Side-chain substitutions in a minibinder for a cyanobacterial response regulator

A cysteine, the only one in the target sequence, lies on a helix among hydrophobic and acidic neighbours. That helix and a nearby loop form the site considered here. The target comes from a Cyanophyceae response regulator with CheY-like receiver, AAA-type ATPase and DNA-binding domains, and the sequence may cover just one domain.

Target sequence: MNDKLVLVVDDEITVREVVQICLEDLGGWRVLLAPSAQEGLKLAATEQPDAIVLDISMPGMDGFAFLDRLKKNPQSQSIPVVLLTAKALWFTPHQLQQLEVAGAISKPFNSLTLSQMIATMLGWE

The starting minibinder, 64 residues long: SAILRKLIAELKQVAEEQRQAGARIIADPGLGRRESRREYNQIMTIHFRFKRRVAELERELAAQ

Predicted starting complex, target first:
């Protein structure tokens, strides 16, 4: 039974709509959306999703600061993170390991494979 | 309402890209029939999901 809850943190409304449909309809997961890092931190702590899909390049808050705050909060520190960002190819595997993220997916992404890529990175299935 | 019109336009573009991807699958002689049918069905399922979302948003726009 794939009863997963995934929090998507991205400031672009079109990206949030597209990702939600991809993860719900093809992944079979429940999805929460956050339009900002501040809302994302709040939802991560209160809803305790099974994973976070994060755009590290959001305006207003450095995505690295977002990751740091997640890891310092006992309510969210164990939640795995997958990056979904235009700059995914700029990260080496070593840098991803140091960020303690499960992986990085580049924008633009393939809407048909997005949920499977995330599941593979997280060891789901 | 300008934000809503922009969102509708962008989602229509996504839906059209999916339709074109489906058309390429049907046109590709190198794919096996069972694999092609499954992949096509997946693409068209999500294509129509996006079209349904667009229709919802268009109704919201018309109600303003």
């Amino acid at each position: 039974m794939n009863d997963k809850l995934v929090l998507v943190v991205d400031d672009e409304i079109t990206v949030r709509e597209v990702v939600q449909i991809c993860l719900e309809d093809l992944g079979g997961w429940r999805v929460l959306l956050a339009p900002s890092a501040q809302e994302g931190l709040k939802l991560a702590a209160t809803e305790q999703p099974d994973a976070i899909v994060l755009d590290i390049s959001m305006p207003g808050m450095d995505g690295f600061a977002f990751l740091d705050r997640l890891k310092k909060n006992p309510q969210s520190q164990s939640i795995p993170v997958v990056l979904l960002t235009a700059k995914a190819l700029w990260f080496t595997p070593h840098q991803l390991q140091q960020l303690e993220v499960a992986g990085a997916i580049s924008k633009p992404f393939n809407s048909l494979t997005l949920s499977q890529m995330i599941a593979t990175m997280l060891g789901w299935e | 309402s300008a934000i809503l019109r922009k969102l509708i336009a962008e989602l229509k573009q996504v839906a059209e890209e999916q339709r074109q991807a489906g058309a390429r699958i049907i046109a590709d002689p190198g794919l096996g029939r069972r694999e092609s049918r499954r992949e096509y069905n997946q693409i068209m399922t999500i294509h129509f999901r996006f079209k349904r979302r667009v229709a919802e948003l268009e109704r919201e726009l018309a109600a303003q």

Every structure described here, and every gain, loss or lack of change, is computed rather than measured. Each round makes substitutions in the binder and compares the variant with the working design, the best one so far. At first this is the starting design, which cannot be placed on the target with confidence.

What happens when E39L and Q42M are made together in the binder's second helix? The pair is predicted to stabilize the complex. Two polar side chains become hydrophobic, and Met42 now rests against Leu112 in the target's loop, while Leu39 only grazes it. Covering this leucine plausibly helps seat the binder, though neither substitution is tested alone. Both enter the working design.

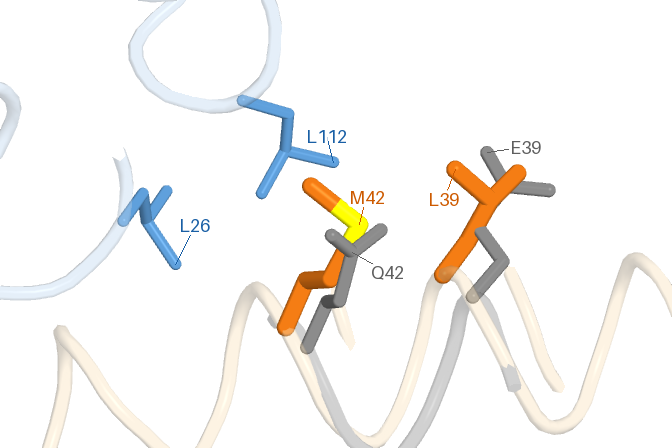
Q42M and E39L beside target Leu26 and Leu112, with old side chains in gray, new ones in orange and target residues in blue. Dashes in these pictures mark polar contacts in a single prediction; some don't hold up in repeat predictions, and the text doesn't count them.

How does the working design respond to M42I with I46F, on the same helix? This round is expected to reduce affinity sharply. Beforehand, binder Met42 meets target Leu112, and binder Ile46 lies against target Ile21, Leu26 and Ser111. Afterwards there is no reliable binding position. The branched isoleucine may lack methionine's reach, or the phenyl ring may be too bulky.

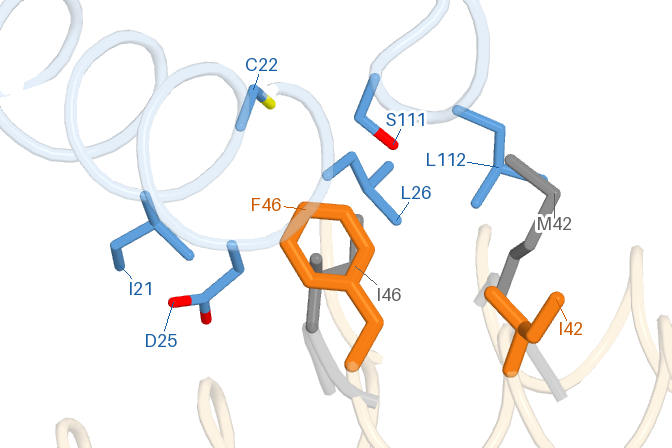
I46F and M42I, with target Ile21, Leu26, Ser111 and Leu112 among the residues drawn.

What comes of pairing L39F with F50Y? The combination is predicted to be strongly deleterious. Binder Leu39 hardly reaches the target, whereas Phe50, further along the second helix, covers target Val18 and Ile21. The variant's placement is uncertain. A tyrosine hydroxyl could be costly to bury on that nonpolar patch, but the new ring at position 39 may also contribute.

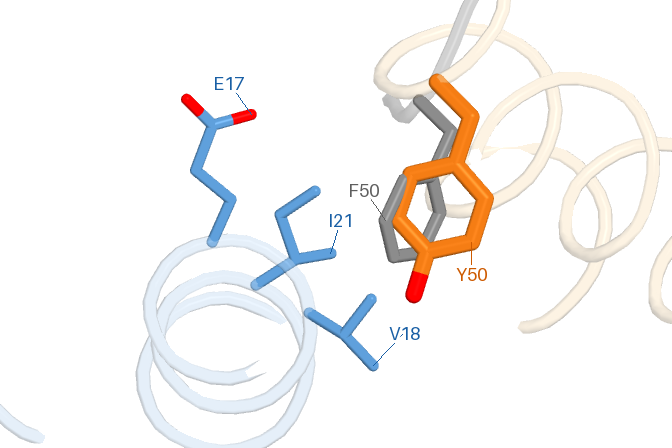
F50Y near target Glu17, Val18 and Ile21.

What do two asparagines, I43N and R53N, do in the second helix? They are predicted to destabilize the complex greatly. In the working design, Ile43 touches target Leu112 and Arg53 forms a salt bridge with target Glu17. The variant has no dependable fit. Short, neutral asparagine offers neither a hydrophobic surface nor a positive charge, and either loss could matter.

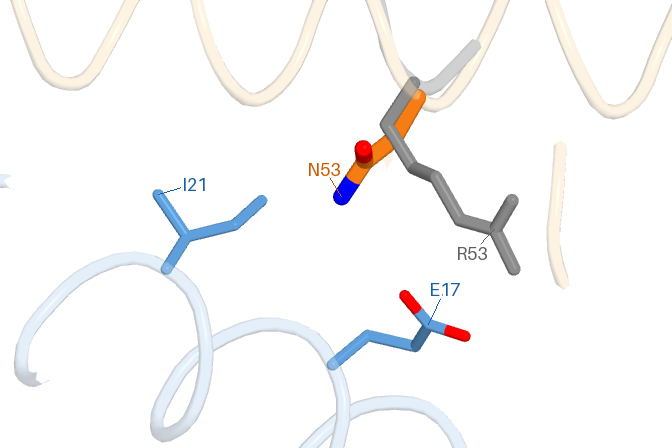
R53N by target Glu17 and Ile21, with the variant laid onto the earlier design's pose.

What is the effect of R49N alone? A large drop in affinity is expected. Arg49, on the binder's second helix, lies across target Ile21 and Asp25 and makes a salt bridge with the aspartate. With asparagine, the binder no longer settles convincingly on the target. The likely reason is that arginine supplies both length and a complementary charge.

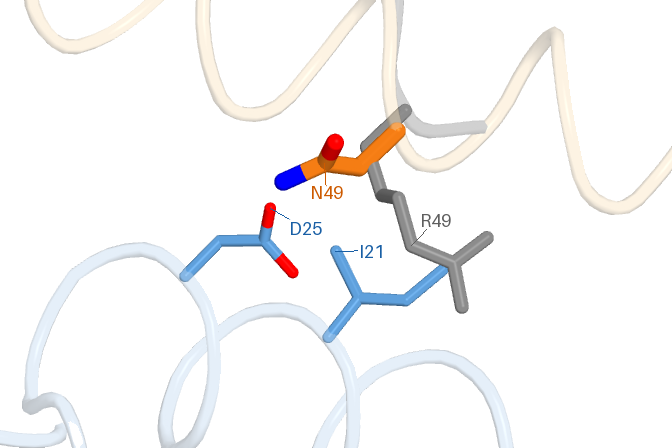
R49N by target Ile21 and Asp25, with the variant superimposed on the earlier design's pose.

How does I46V fare? It is predicted to be deleterious. Valine is one carbon smaller than the isoleucine that contacts target Ile21, Leu26 and Ser111, and it may leave that space underfilled. The variant's position is too uncertain to show which contacts survive.

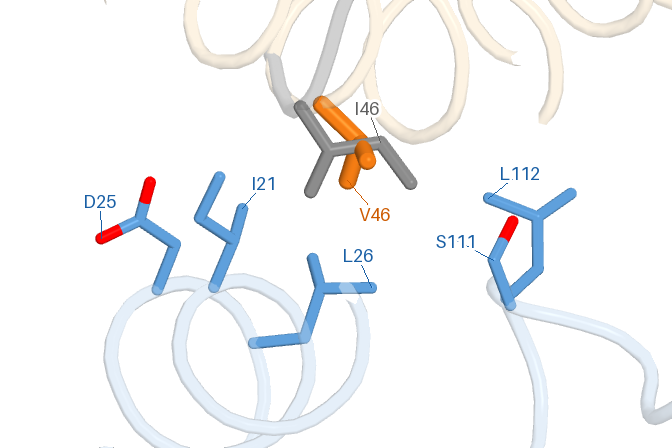
I46V among target Ile21, Asp25, Leu26, Ser111 and Leu112.

How does I46L fare at the same position? It is expected to enhance affinity. Leucine keeps the contacts with target Leu26 and Ser111 and trades Ile21 for the target's cysteine, Cys22. Elsewhere, binder Val14 loses touch with target Val18. Leucine is the same size as isoleucine but branches further from the backbone, so shape probably explains the gain. Leu46 is carried forward.

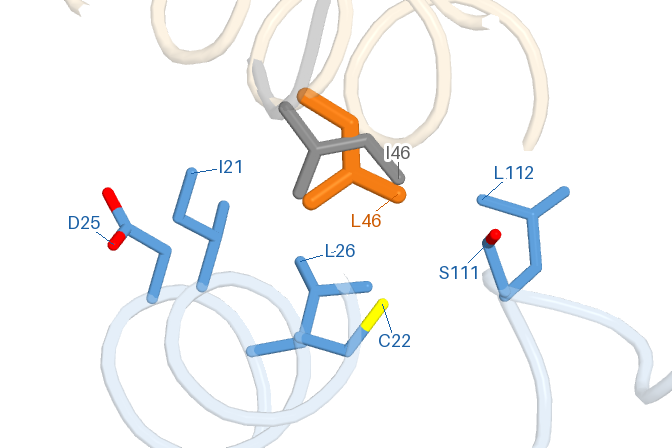
I46L among target Ile21, Cys22, Leu26 and Ser111.

What follows from F50R? The substitution is predicted to destabilize the complex severely. The binder's ring over target Val18 and Ile21 gives way to a flexible, charged chain, and no trustworthy arrangement emerges. Although target Glu17 is nearby, this spot seems to call for a nonpolar side chain.

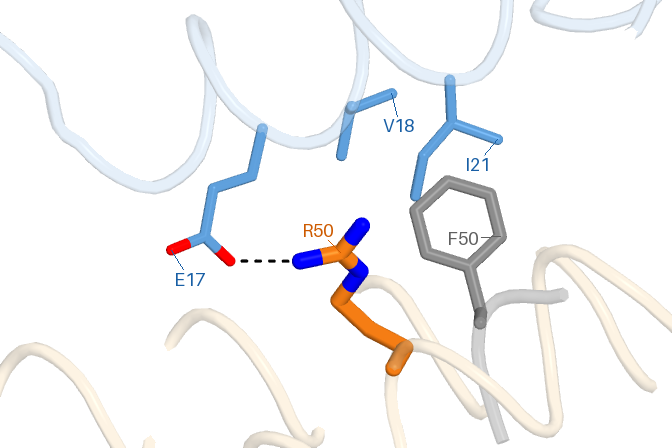
F50R facing target Glu17, Val18 and Ile21.

What does exchanging one positive residue for another, R53K, bring? It is expected to reduce affinity greatly. Yet lysine, like arginine, forms a salt bridge with target Glu17 and leans on target Ile21, so the contacts do not explain the result. Arginine's broad, flat guanidinium group may offer better hydrogen-bond geometry, but that is conjecture.

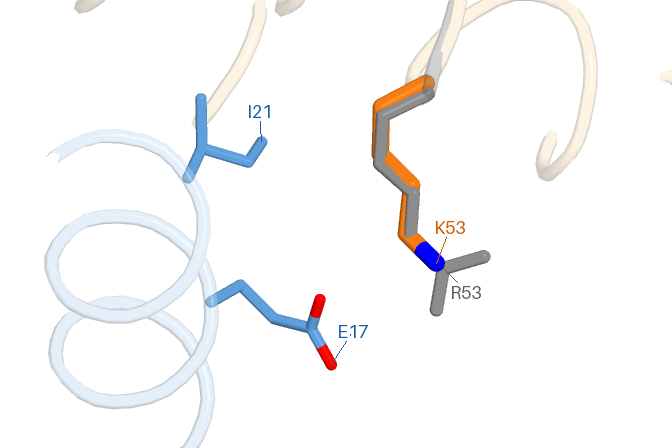
R53K next to target Glu17 and Ile21.

How does E10S, in the binder's first helix, affect the complex? It is predicted to be highly deleterious. Binder Glu10 lies against target Thr14 and hydrogen-bonds to it, whereas serine only brushes the threonine. Serine can form hydrogen bonds too, but it appears too short to make this one.

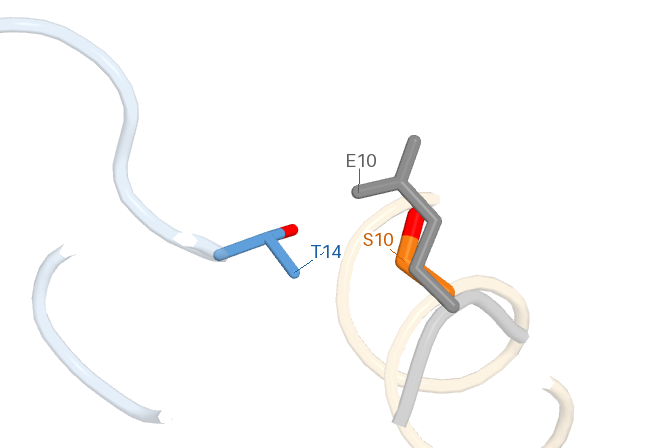
E10S opposite target Thr14.

What happens with I43A, back on the second helix? This substitution is predicted to stabilize the complex greatly. Alanine still touches target Leu112, as isoleucine does. In addition, binder Leu46 now reaches that leucine, and binder Val14 regains its contact with target Val18. The smaller side chain may let both binder helices sit more snugly. Ala43 joins the working design.

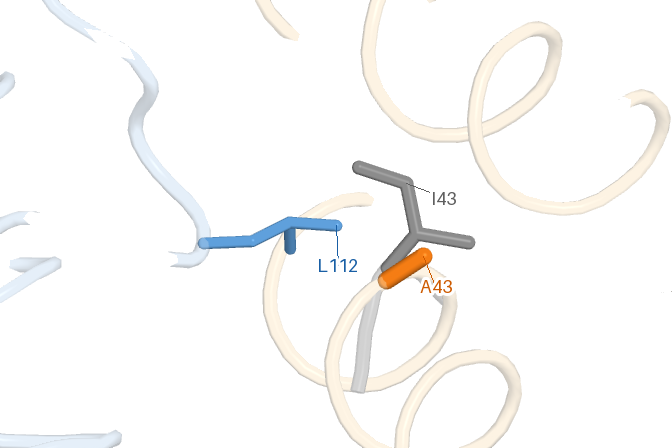
I43A alongside target Leu112.

What does L11Y do on the first helix? It is expected to reduce affinity by a wide margin. Binder Leu11 rests on target Glu17. Tyrosine keeps that contact, adds a hydrogen bond to the glutamate and reaches target Thr14. However, binder Leu7 loses target Thr14 and Glu17, and binder Glu10 no longer nestles against Thr14. The large ring seems to gain its contacts at its neighbours' expense.

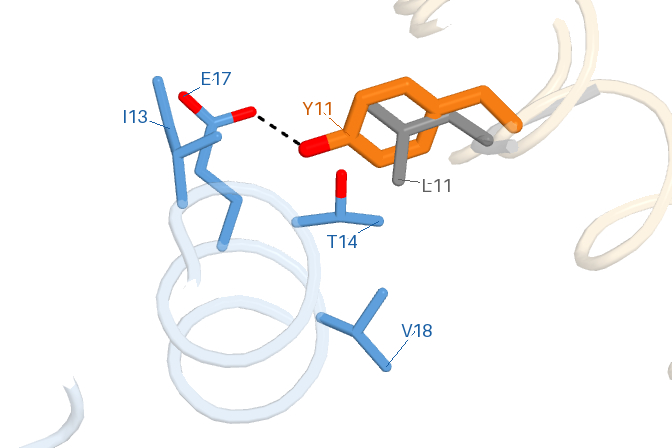
L11Y with target Ile13, Thr14, Glu17 and Val18.

How does A43Q compare with the working design? It is predicted to destabilize the complex. Glutamine still meets target Leu112, but binder Leu46 comes away from target Cys22 and Leu112. As with isoleucine at position 43, a larger side chain appears to keep Leu46 from seating fully.

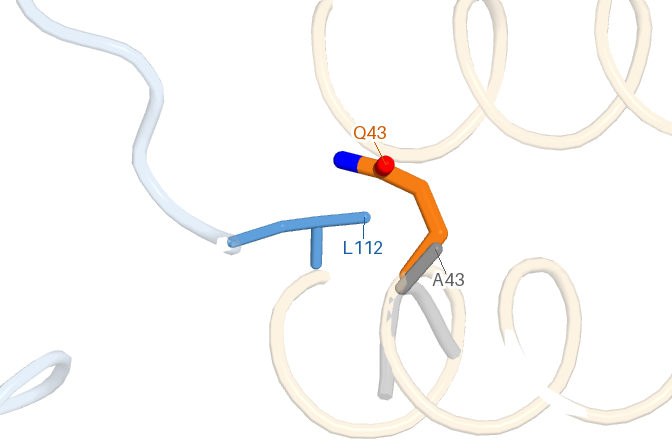
A43Q beside target Leu112.

What results from changing both helices, with E10Y and L46I? The pair is predicted to be deleterious. Binder Tyr10 contacts target Thr14 and Val18 but lacks glutamate's hydrogen bond to the threonine. Binder Ile46 retains target Leu26, Ser111 and Leu112 but misses Cys22, and binder Leu11 parts from target Glu17. The earlier preference for leucine makes L46I a plausible contributor, but this round cannot separate the two substitutions.

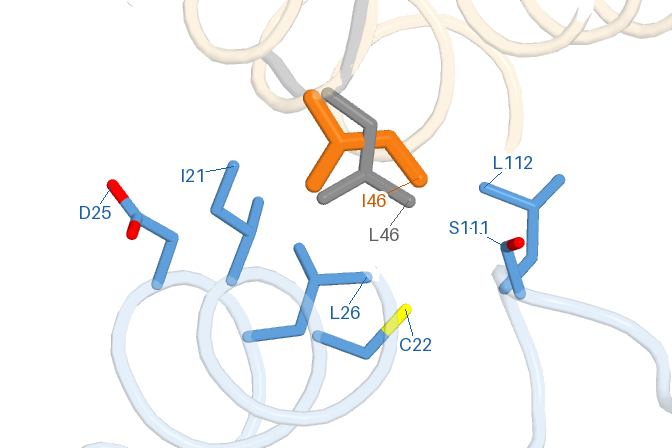
L46I amid target Cys22, Leu26, Ser111 and Leu112.

What is the outcome of R49Y? Affinity is expected to fall steeply. Tyrosine has enough surface to cover target Ile21 in principle, but it cannot replace arginine's salt bridge with target Asp25. The variant cannot be positioned reliably, and either the missing charge or the rigid ring could be responsible.

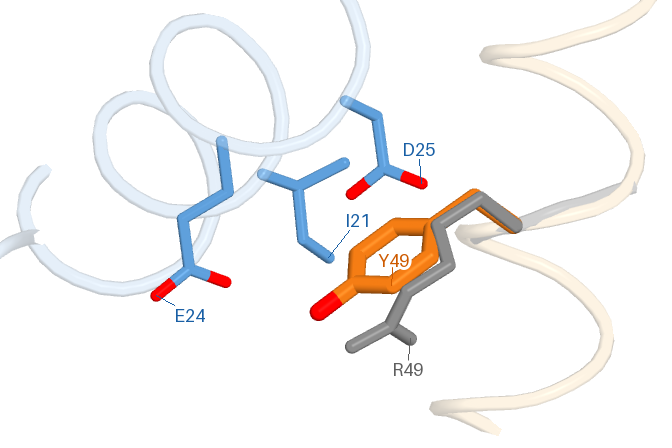
R49Y near target Ile21, Glu24 and Asp25, with the variant overlaid on the earlier design's pose.

What about L11I? It is predicted to be roughly neutral. Leucine's contact with target Glu17 gives way to glancing contacts with target Thr14, Glu17 and Val18. Binder position 11 apparently tolerates a change in branching better than the bulk of tyrosine. The working design keeps Leu11.

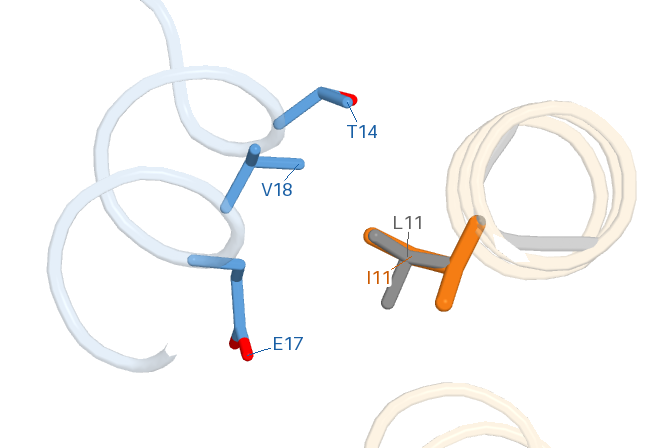
L11I across from target Thr14, Glu17 and Val18.

How does the complex respond to R49V? The substitution is predicted to be strongly deleterious. Valine still lies against target Ile21 and Asp25, but the salt bridge is gone. Together with the asparagine and tyrosine variants, this suggests that contact alone is insufficient at binder position 49 and that a long, positive side chain matters.

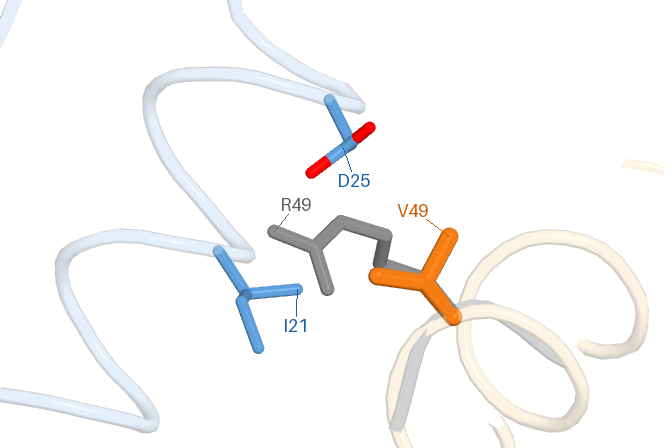
R49V with target Ile21 and Asp25.

What do E10L and R53Y do together? They are predicted to destabilize the complex substantially. Leucine cannot make binder Glu10's hydrogen bond to target Thr14, and tyrosine cannot make binder Arg53's salt bridge with target Glu17. The variant's binding position is unresolved. Both positions are sensitive to other substitutions made singly, so either change could account for the loss.

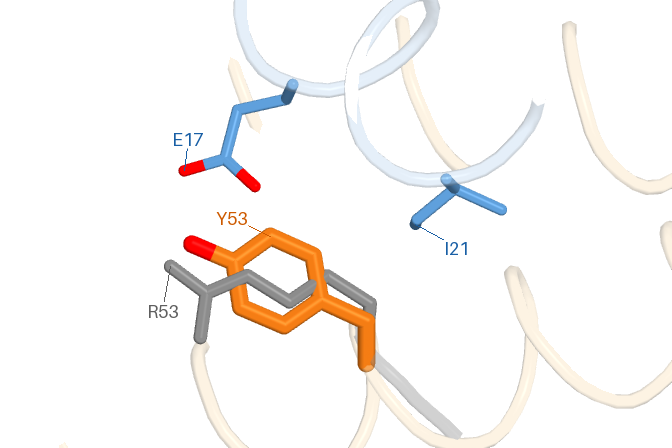
R53Y near target Glu17 and Ile21, with the variant placed in the earlier design's pose.

The best design of the series carries E39L, Q42M, I43A and I46L. It is predicted to form a far more stable complex than the starting design, and its interface is modelled with confidence.

Final sequence: SAILRKLIAELKQVAEEQRQAGARIIADPGLGRRESRRLYNMAMTLHFRFKRRVAELERELAAQ

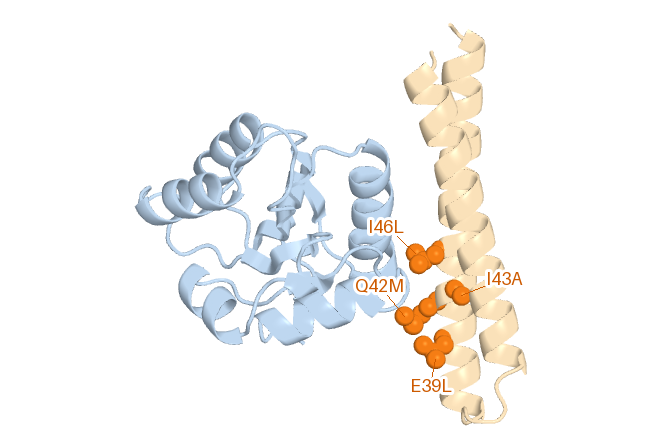
The whole final complex, with the target in pale blue, the binder in pale orange and the side chains that differ from the start as orange spheres.

Against this target, the predictions favor a closely fitted hydrophobic face on the binder's second helix. Leucine suits position 46, where it meets target Cys22, Leu26, Ser111 and Leu112, better than isoleucine or valine does. Phenylalanine at 50 covers target Val18 and Ile21. Position 43 does best with a small residue, alanine, which seems to leave room for Leu46. Methionine at 42 lies against target Leu26 and Leu112, although its benefit is seen only together with the more peripheral Leu39.

Beside that face, the predictions favor arginine at binder positions 49 and 53, paired with target Asp25 and Glu17 respectively, and both resting on target Ile21. On the first helix they favor glutamate at 10, which hydrogen-bonds to target Thr14, and a medium-sized aliphatic residue at 11. Binder Leu7 and Val14 complete the modelled interface but are never varied.

The changes to avoid, by these predictions, are neutral residues at 49, even the conservative lysine at 53, arginine in place of the ring at 50, a short side chain at 10, and extra bulk at 11 or 43, where a residue can keep its own contacts while its neighbours lose theirs.